User: A phenylalanine on a greasy stretch of helix marks this site, on a type I restriction-modification DNA specificity domain-containing protein from Clostridiaceae.

Target: MFGDQNTNSKNLEKVYLKDISELITKGASPNWQGIEYVDDDTQTLFVTSENVREGYIDLSKKKYLMDAFNEKQKRSILNNGDFLINIVGASIGRAAQFNLDIKANINQAVALVRIKKGLVNDKYMLEYLNSPKALQMYKSMQVSVARANLSLQNINDLEILLPPMELQNQFANFVKQVDKLKFILHLV

Starting minibinder: DREIEEVIEEILRLAEKVPEPYLDFFDELLDEYVRHRLGDSPWGRILRRRLRRVFERRLRRAR

Predicted starting complex, target first:
């Protein structure tokens, strides 16, 4: 166990998430009459904390809302590339990236983070948001452990270690190869 | 298995190319990723040991 875990990390650029993002917001509950769940996949896909998993969006159970929800919640309409972070309950910190060609919106238990173009490698950022270091930050931002919530201000203030893009890309290559190895080994 | 060794060798080649100022950062972050994805599997332990040898050697030379 030799090595100072913090020595060279002090030389890396640290930024607040708000400073590299063009949008940080959260969704809302469809709690008024007239915003109905529908069995119609041409309407708005409704993504909740149950769908946001570590590194992927689980669509095994899909829910749709009438498109009118988007008229009331325009800021939280999802774009491709958006990062989603769970902010309520036991799943706090699970992060995924939205990359579906589908009209979609989120509920109040999910934060949307839209990062400014050209600043991050998507895989680096996704793994950072799900990392033990990020999990430690989520825990430190909470006053009580009994029922945890993160505010949008907590998300704004997340510290991101943001190395030059070339190094973010090098990390993504490491991840790709480790995942390839995992796939080969799980053939058992 | 030849396929497993080829993937491990590529991972080690990538580790050899990490710039000196970032050696500690990559050592820590990649070790955590391998532990998370491969756990205590025999090949996971082998990969982590080989990666540690690379970063330890490179950190000694960077001093």
């Amino acid at each position: 166990m030799f090595g100072d875990q913090n020595t060279n990390s002090k030389n890396l650029e640290k930024v607040y998430l708000k400073d590299i993002s063009e949008l940080i917001t959260k969704g809302a509950s469809p709690n008024w009459q007239g915003i109905e769940y529908v069995d119609d996949d041409t309407q708005t896909l409704f993504v909740t904390s149950e769908n946001v998993r570590e590194g992927y969006i689980d669509l095994s159970k899909k829910k749709y809302l009438m498109d009118a929800f988007n008229e009331k919640q325009k800021r939280s309409i999802l774009n491709n590339g958006d990062f989603l972070i769970n902010i309520v309950g036991a799943s706090i910190g699970r992060a995924a990236q939205f990359n579906l060609d589908i009209k979609a919106n989120i509920n109040q238990a999910v934060a949307l983070v839209r990062i400014k173009k050209g600043l991050v490698n998507d895989k680096y950022m996704l793994e950072y948001l799900n990392s033990p270091k990020a999990l430690q930050m989520y825990k430190s931002m909470q006053v009580s452990v009994a029922r945890a919530n993160l505010s949008l201000q907590n998300i704004n203030d997340l510290e991101i270690l943001l190395p030059p893009m070339e190094l973010q890309n090098q990390f993504a290559n490491f991840v790709k190869q480790v995942d390839k190895l995992k796939f080969i080994l799980h053939l058992v | 298995d030849r396929e497993i060794e080829e993937v491990i060798e590529e991972i080690l080649r990538l580790a050899e190319k990490v710039p000196e100022p970032y050696l500690d950062f990559f050592d820590e972050l990649l070790d955590e990723y391998v532990r998370h994805r491969l756990g205590d599997s025999p090949w996971g332990r082998i990969l982590r040991r080989r990666l540690r040898r690379v970063f330890e050697r490179r950190l000694r030379r960077a001093r």

How do they meet?

Advisor: All structures and binding outcomes here are computed, not measured. That phenylalanine is the target's F174, which forms a nonpolar strip with L167, F171, V178, L181 and L185. The binder lays its first two helices along it. Each round makes swaps in the incumbent, the best binder so far.

User: Quick check on F25L+F26H+R37Y: gain, loss, or wash?

Advisor: A predicted loss. In the binder's second helix, position 25 trades the target's Y124 and L161 for L12 and P163, polar H26 faces greasy F171, and position 37 loses its salt bridge to the target's D179. Any of these could be responsible.

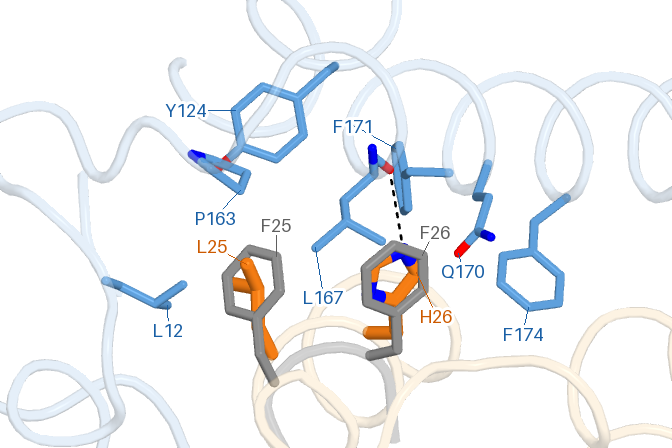
F25L and F26H near the target's Y124, L167 and F171, with old side chains gray, new ones orange and target residues blue. Throughout, dashed lines are the polar contacts of just the one model drawn; the text follows the consensus of the predictions, so the two can differ.

User: Is L14M+Y22N+D24E an improvement over the incumbent?

Advisor: No, it's predicted to be on par. First-helix M14 keeps leucine's contacts, and position 24 hardly reaches the target either way. N22 retains the target's L167 but releases L12, P163 and P164, so the ring seems dispensable.

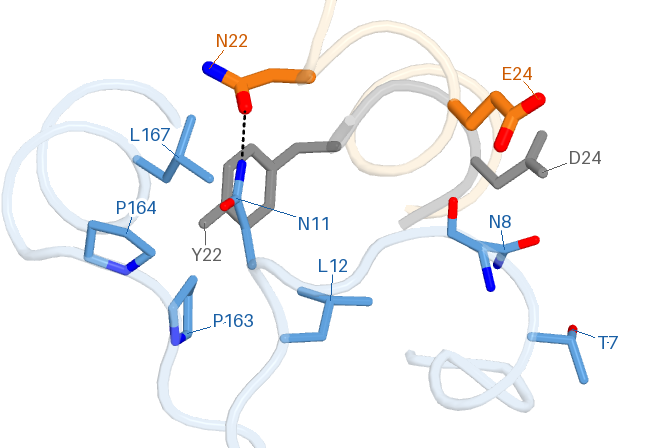
Y22N and D24E near the target's N8, L12, P163 and L167.

User: Determine whether binding rises after I11V+Y22E+L30M.

Advisor: No, predicted binding stays flat. Shorter V11 loses the target's V178, E22 keeps only L12 and L167, and M30 reaches F171 as well as F174. Small gains and losses may cancel.

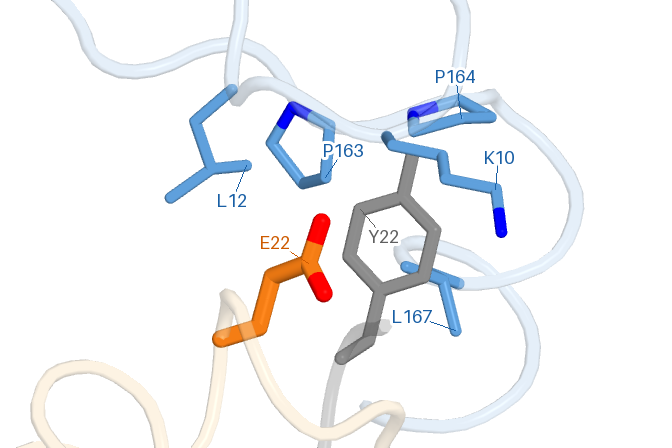
Y22E near the target's L12, P163, P164 and L167.

User: Does V7R+Y33A hold onto the target as well as before?

Advisor: Yes, and even better in the prediction, making it the incumbent. First-helix R7 hydrogen-bonds to the target's Q177 and lies along L181 and I184, despite positive K180 nearby. A33 gives up tyrosine's hydrogen bond to the target's D179, while binder R37 gains a salt bridge to E127. Removing the ring may make room for that, but neither swap is isolated.

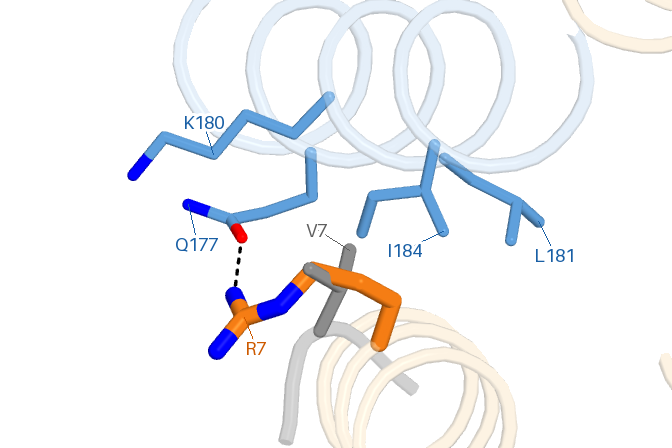
V7R beside the target's Q177, K180, L181 and I184.

User: Claim: P19E+L51V makes a better binder. Agree or disagree?

Advisor: Disagree; it's predicted to bind worse. The binder's loop proline rests on the target's L167, whereas glutamate loses that contact and approaches negative E166, suggesting repulsion. Third-helix V51 still touches the target's F174.

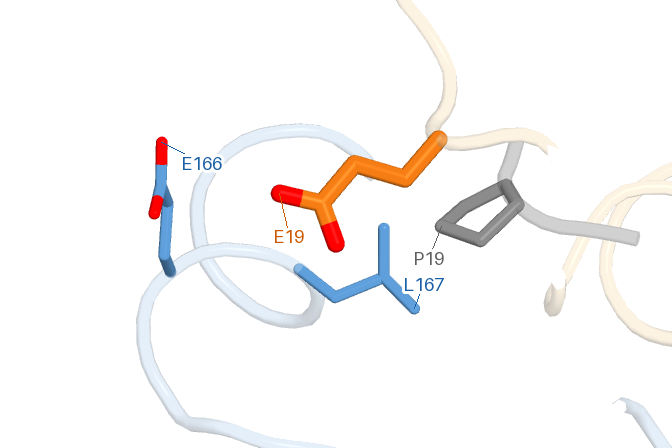
P19E near the target's E166 and L167.

User: F26I+L51W: gain, loss, or wash?

Advisor: A predicted wash. I26 keeps the target's F171 and trades P163 for L167 and F174, so a nonpolar side chain may suffice without a ring. W51 loses the target's F174 at no apparent net cost.

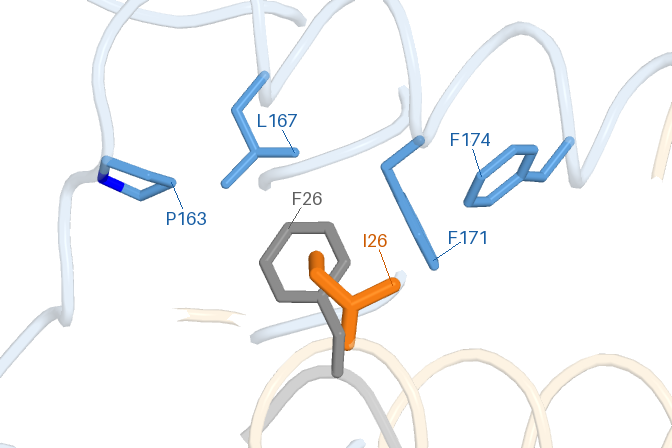
F26I among the target's P163, L167, F171 and F174.

User: Does E3Q+K17Q+E28K improve on the incumbent?

Advisor: No, it's on par computationally. Q3 loosens from the target's I184, Q17 only grazes Q170 as lysine does, and K28 leaves P132. These edge charges seem to matter little.

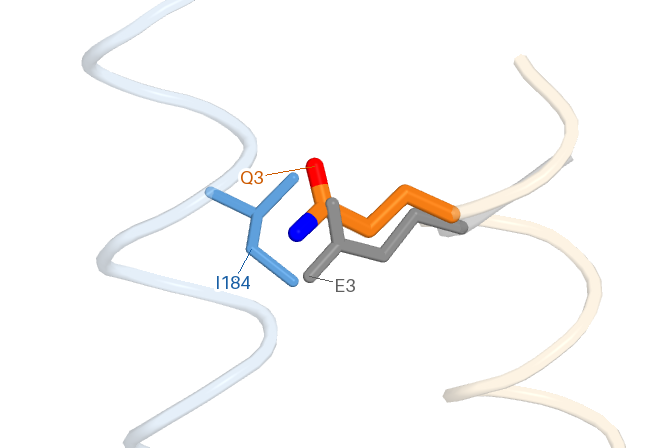
E3Q beside the target's I184.

User: Does binding rise after E28D+L30G?

Advisor: No, it's expected to stay flat. D28 leaves the target's P132, and G30 nearly abandons F171 and F174. Binder F26 now reaches F174, perhaps compensating.

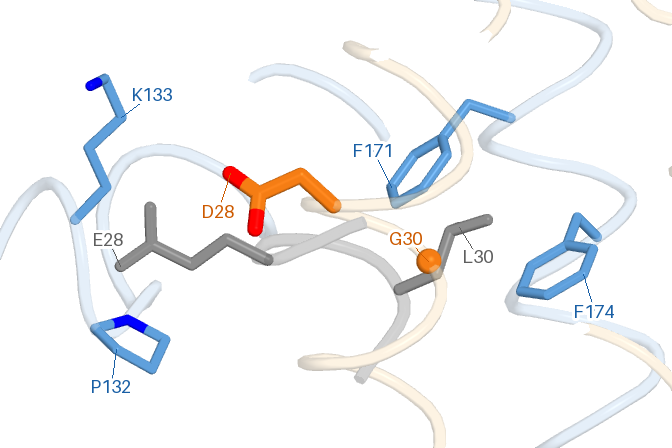
L30G and E28D near the target's P132, F171 and F174.

User: Does L38M+L47V hold on as well as before?

Advisor: Yes, just as well in the model. At the second helix's end, flexible M38 keeps the target's V178 and L181, exchanging K182 for L187. Position 47 only brushes the target's L181 with either side chain.

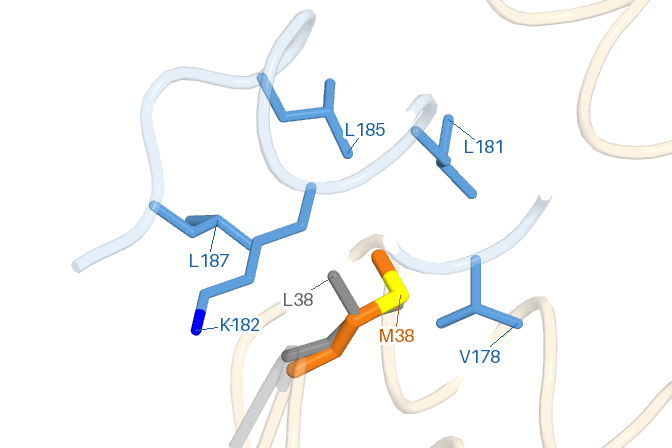
L38M near the target's V178, L181, K182 and L187.

User: Claim: I4R+E10K+E20I binds better. Agree?

Advisor: Disagree; it's predicted to be about equal. R4 loses the target's I184 but keeps L181 and L185, plausibly through its nonpolar stem. K10 meets Q177 as glutamate does, and position 20 stays peripheral.

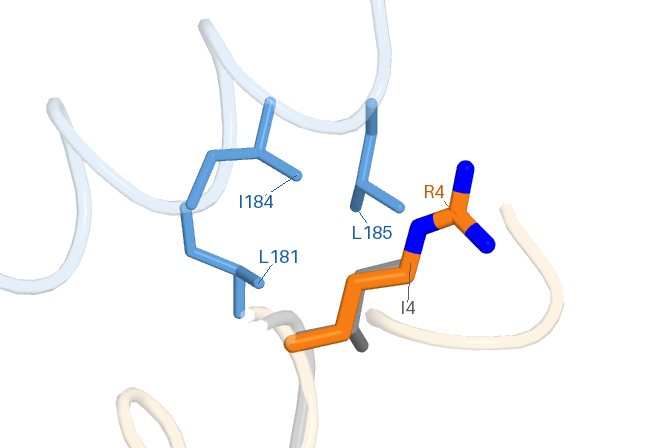
I4R beside the target's L181, I184 and L185.

User: Gain, loss, or wash for R7V+E20D+Y22D?

Advisor: A computed wash. V7 loses the hydrogen bond to the target's Q177, D20 remains peripheral, and D22 leaves the nonpolar patch to hydrogen-bond with the target's S9. Tolerating valine again hints that Y33A drives the earlier gain, though the other swaps could mask a cost. The incumbent keeps R7.

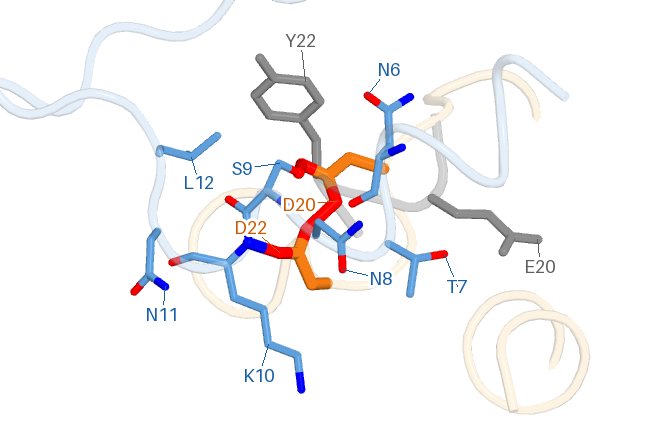
Y22D and E20D near the target's T7, S9 and K10, with the old binder laid onto the new pose.

User: Is H36Y+L38Y+A62L an improvement?

Advisor: No, it's a large predicted step backward. Y36 adds a hydrogen bond to the target's E54, Y38 adds backbone hydrogen bonds to V178 and K182, and position 62 stays clear of the target. Yet binder I4 loses L181 and I184, and binder F25 loses Y128. The bulky ring at 38 may shift the binder's seating.

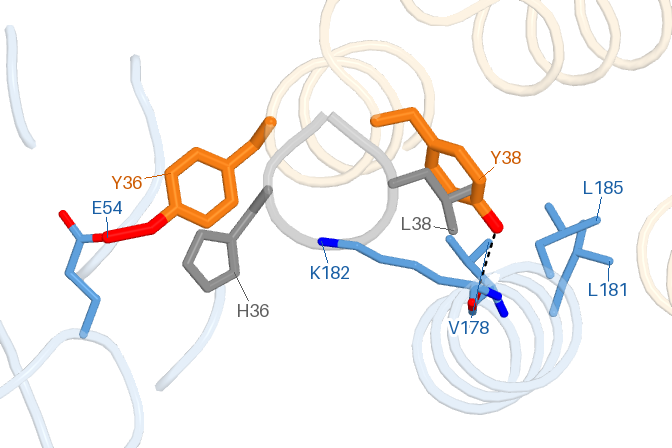
L38Y and H36Y near the target's E54, V178 and K182.

User: Determine whether E20Q+P21I+L38F raises binding.

Advisor: No, predicted binding falls. Positions 20 and 21 make faint contact at most, before or after. F38 adds the target's L185, but binder I4 and F25 again lose L181 and Y128. Both rings at 38 accompany losses while methionine doesn't, suggesting a shape constraint.

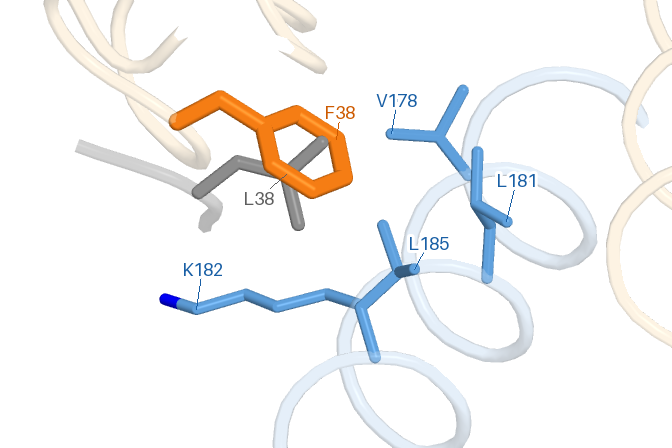
L38F among the target's V178, L181, K182 and L185.

User: Does E3V+R63N hold on as well as the incumbent?

Advisor: Yes, equally well by prediction. V3 touches the target's I184 as glutamate does, and the binder's last residue stays off the interface. Binder I4 loses L181 and I184 here too, so those contacts alone are unlikely to explain the previous two setbacks.

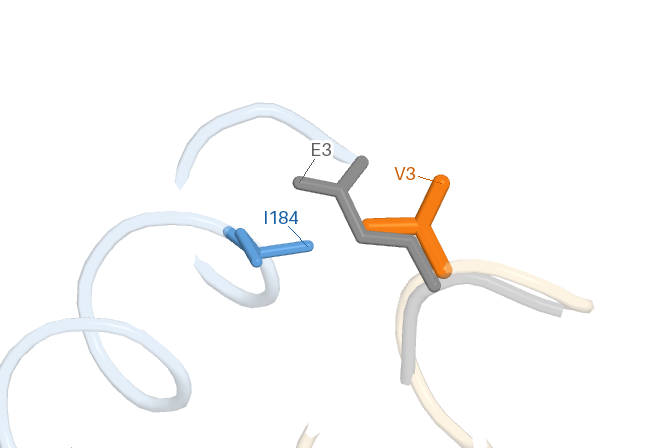
E3V beside the target's I184.

User: Claim: L30Y+E32G+S41H is a better binder. Agree or disagree?

Advisor: Agree, it's predicted to bind better and becomes the incumbent. Y30 replaces leucine with a ring against the target's aromatic F171 and F174. G32 leaves the target's P132 and sheds a negative charge near E127, while loop residue H41 reaches L185, which serine doesn't. Binder A33 also gains F171. The fit may be closer, but no single swap earns the credit.

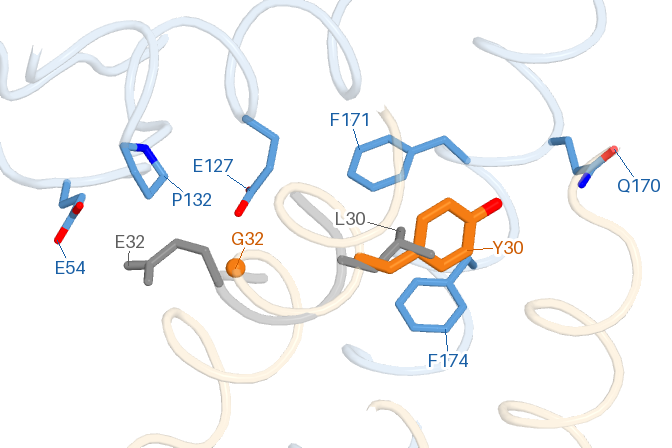
L30Y and E32G near the target's E127, P132, F171 and F174.

User: L29M+Y30L+H36R: gain, loss, or wash?

Advisor: A predicted loss. M29 adds the target's Y128, and L30 still meets F171 and F174. R36 trades histidine's hydrogen bonds to the target's E54 and E127 for a salt bridge to E127 and a hydrogen bond to N130's backbone. These contacts don't explain the drop. Losing the ring at 30 may matter, though earlier nonaromatic residues there perform alike.

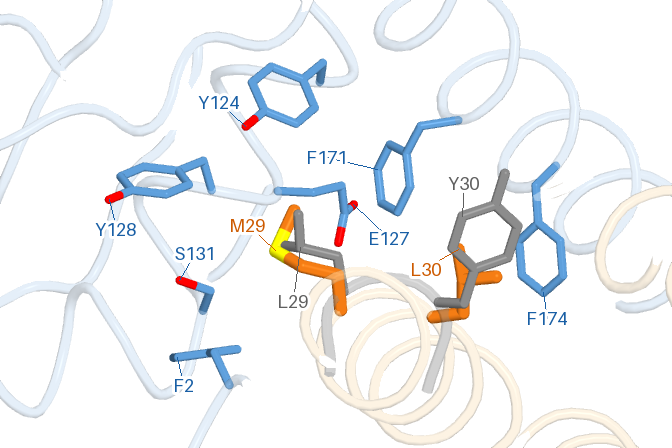
L29M and Y30L near the target's Y124, Y128, F171 and F174.

User: Which design comes out best, and what does this target want?

Advisor: The best carries V7R+Y33A and L30Y+E32G+S41H. It is predicted to bind far better than the start, with a confidently modelled interface.

Final binder: DREIEERIEEILRLAEKVPEPYLDFFDELYDGAVRHRLGDHPWGRILRRRLRRVFERRLRRAR

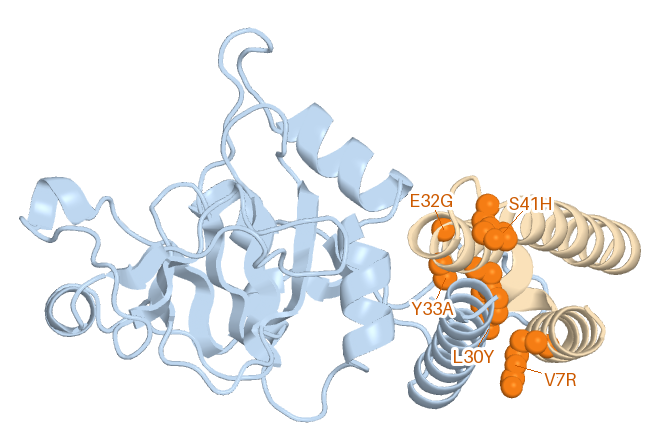
The final complex, with the target pale blue, the binder pale orange and side chains that differ from the start as orange spheres.

The predictions favor nonpolar cover for the target's F171, F174, V178 and L181, supplied by binder I11, L14, F26, L29, Y30 and L38, with F25 against the target's Y124 and Y128. They lean toward a ring at binder position 30, small residues at 32 and 33, and leucine or methionine at 38. Around this core, binder R37 pairs with the target's E127 and D179, H36 bonds to E54, and H41 reaches L185. Binder positions 3, 20, 22 and 28 appear tolerant.

Though the swaps come in groups, the predictions argue against rings at binder position 38, a polar residue at 26, an acid at 19 near the target's E166, and giving up R37's salt bridges.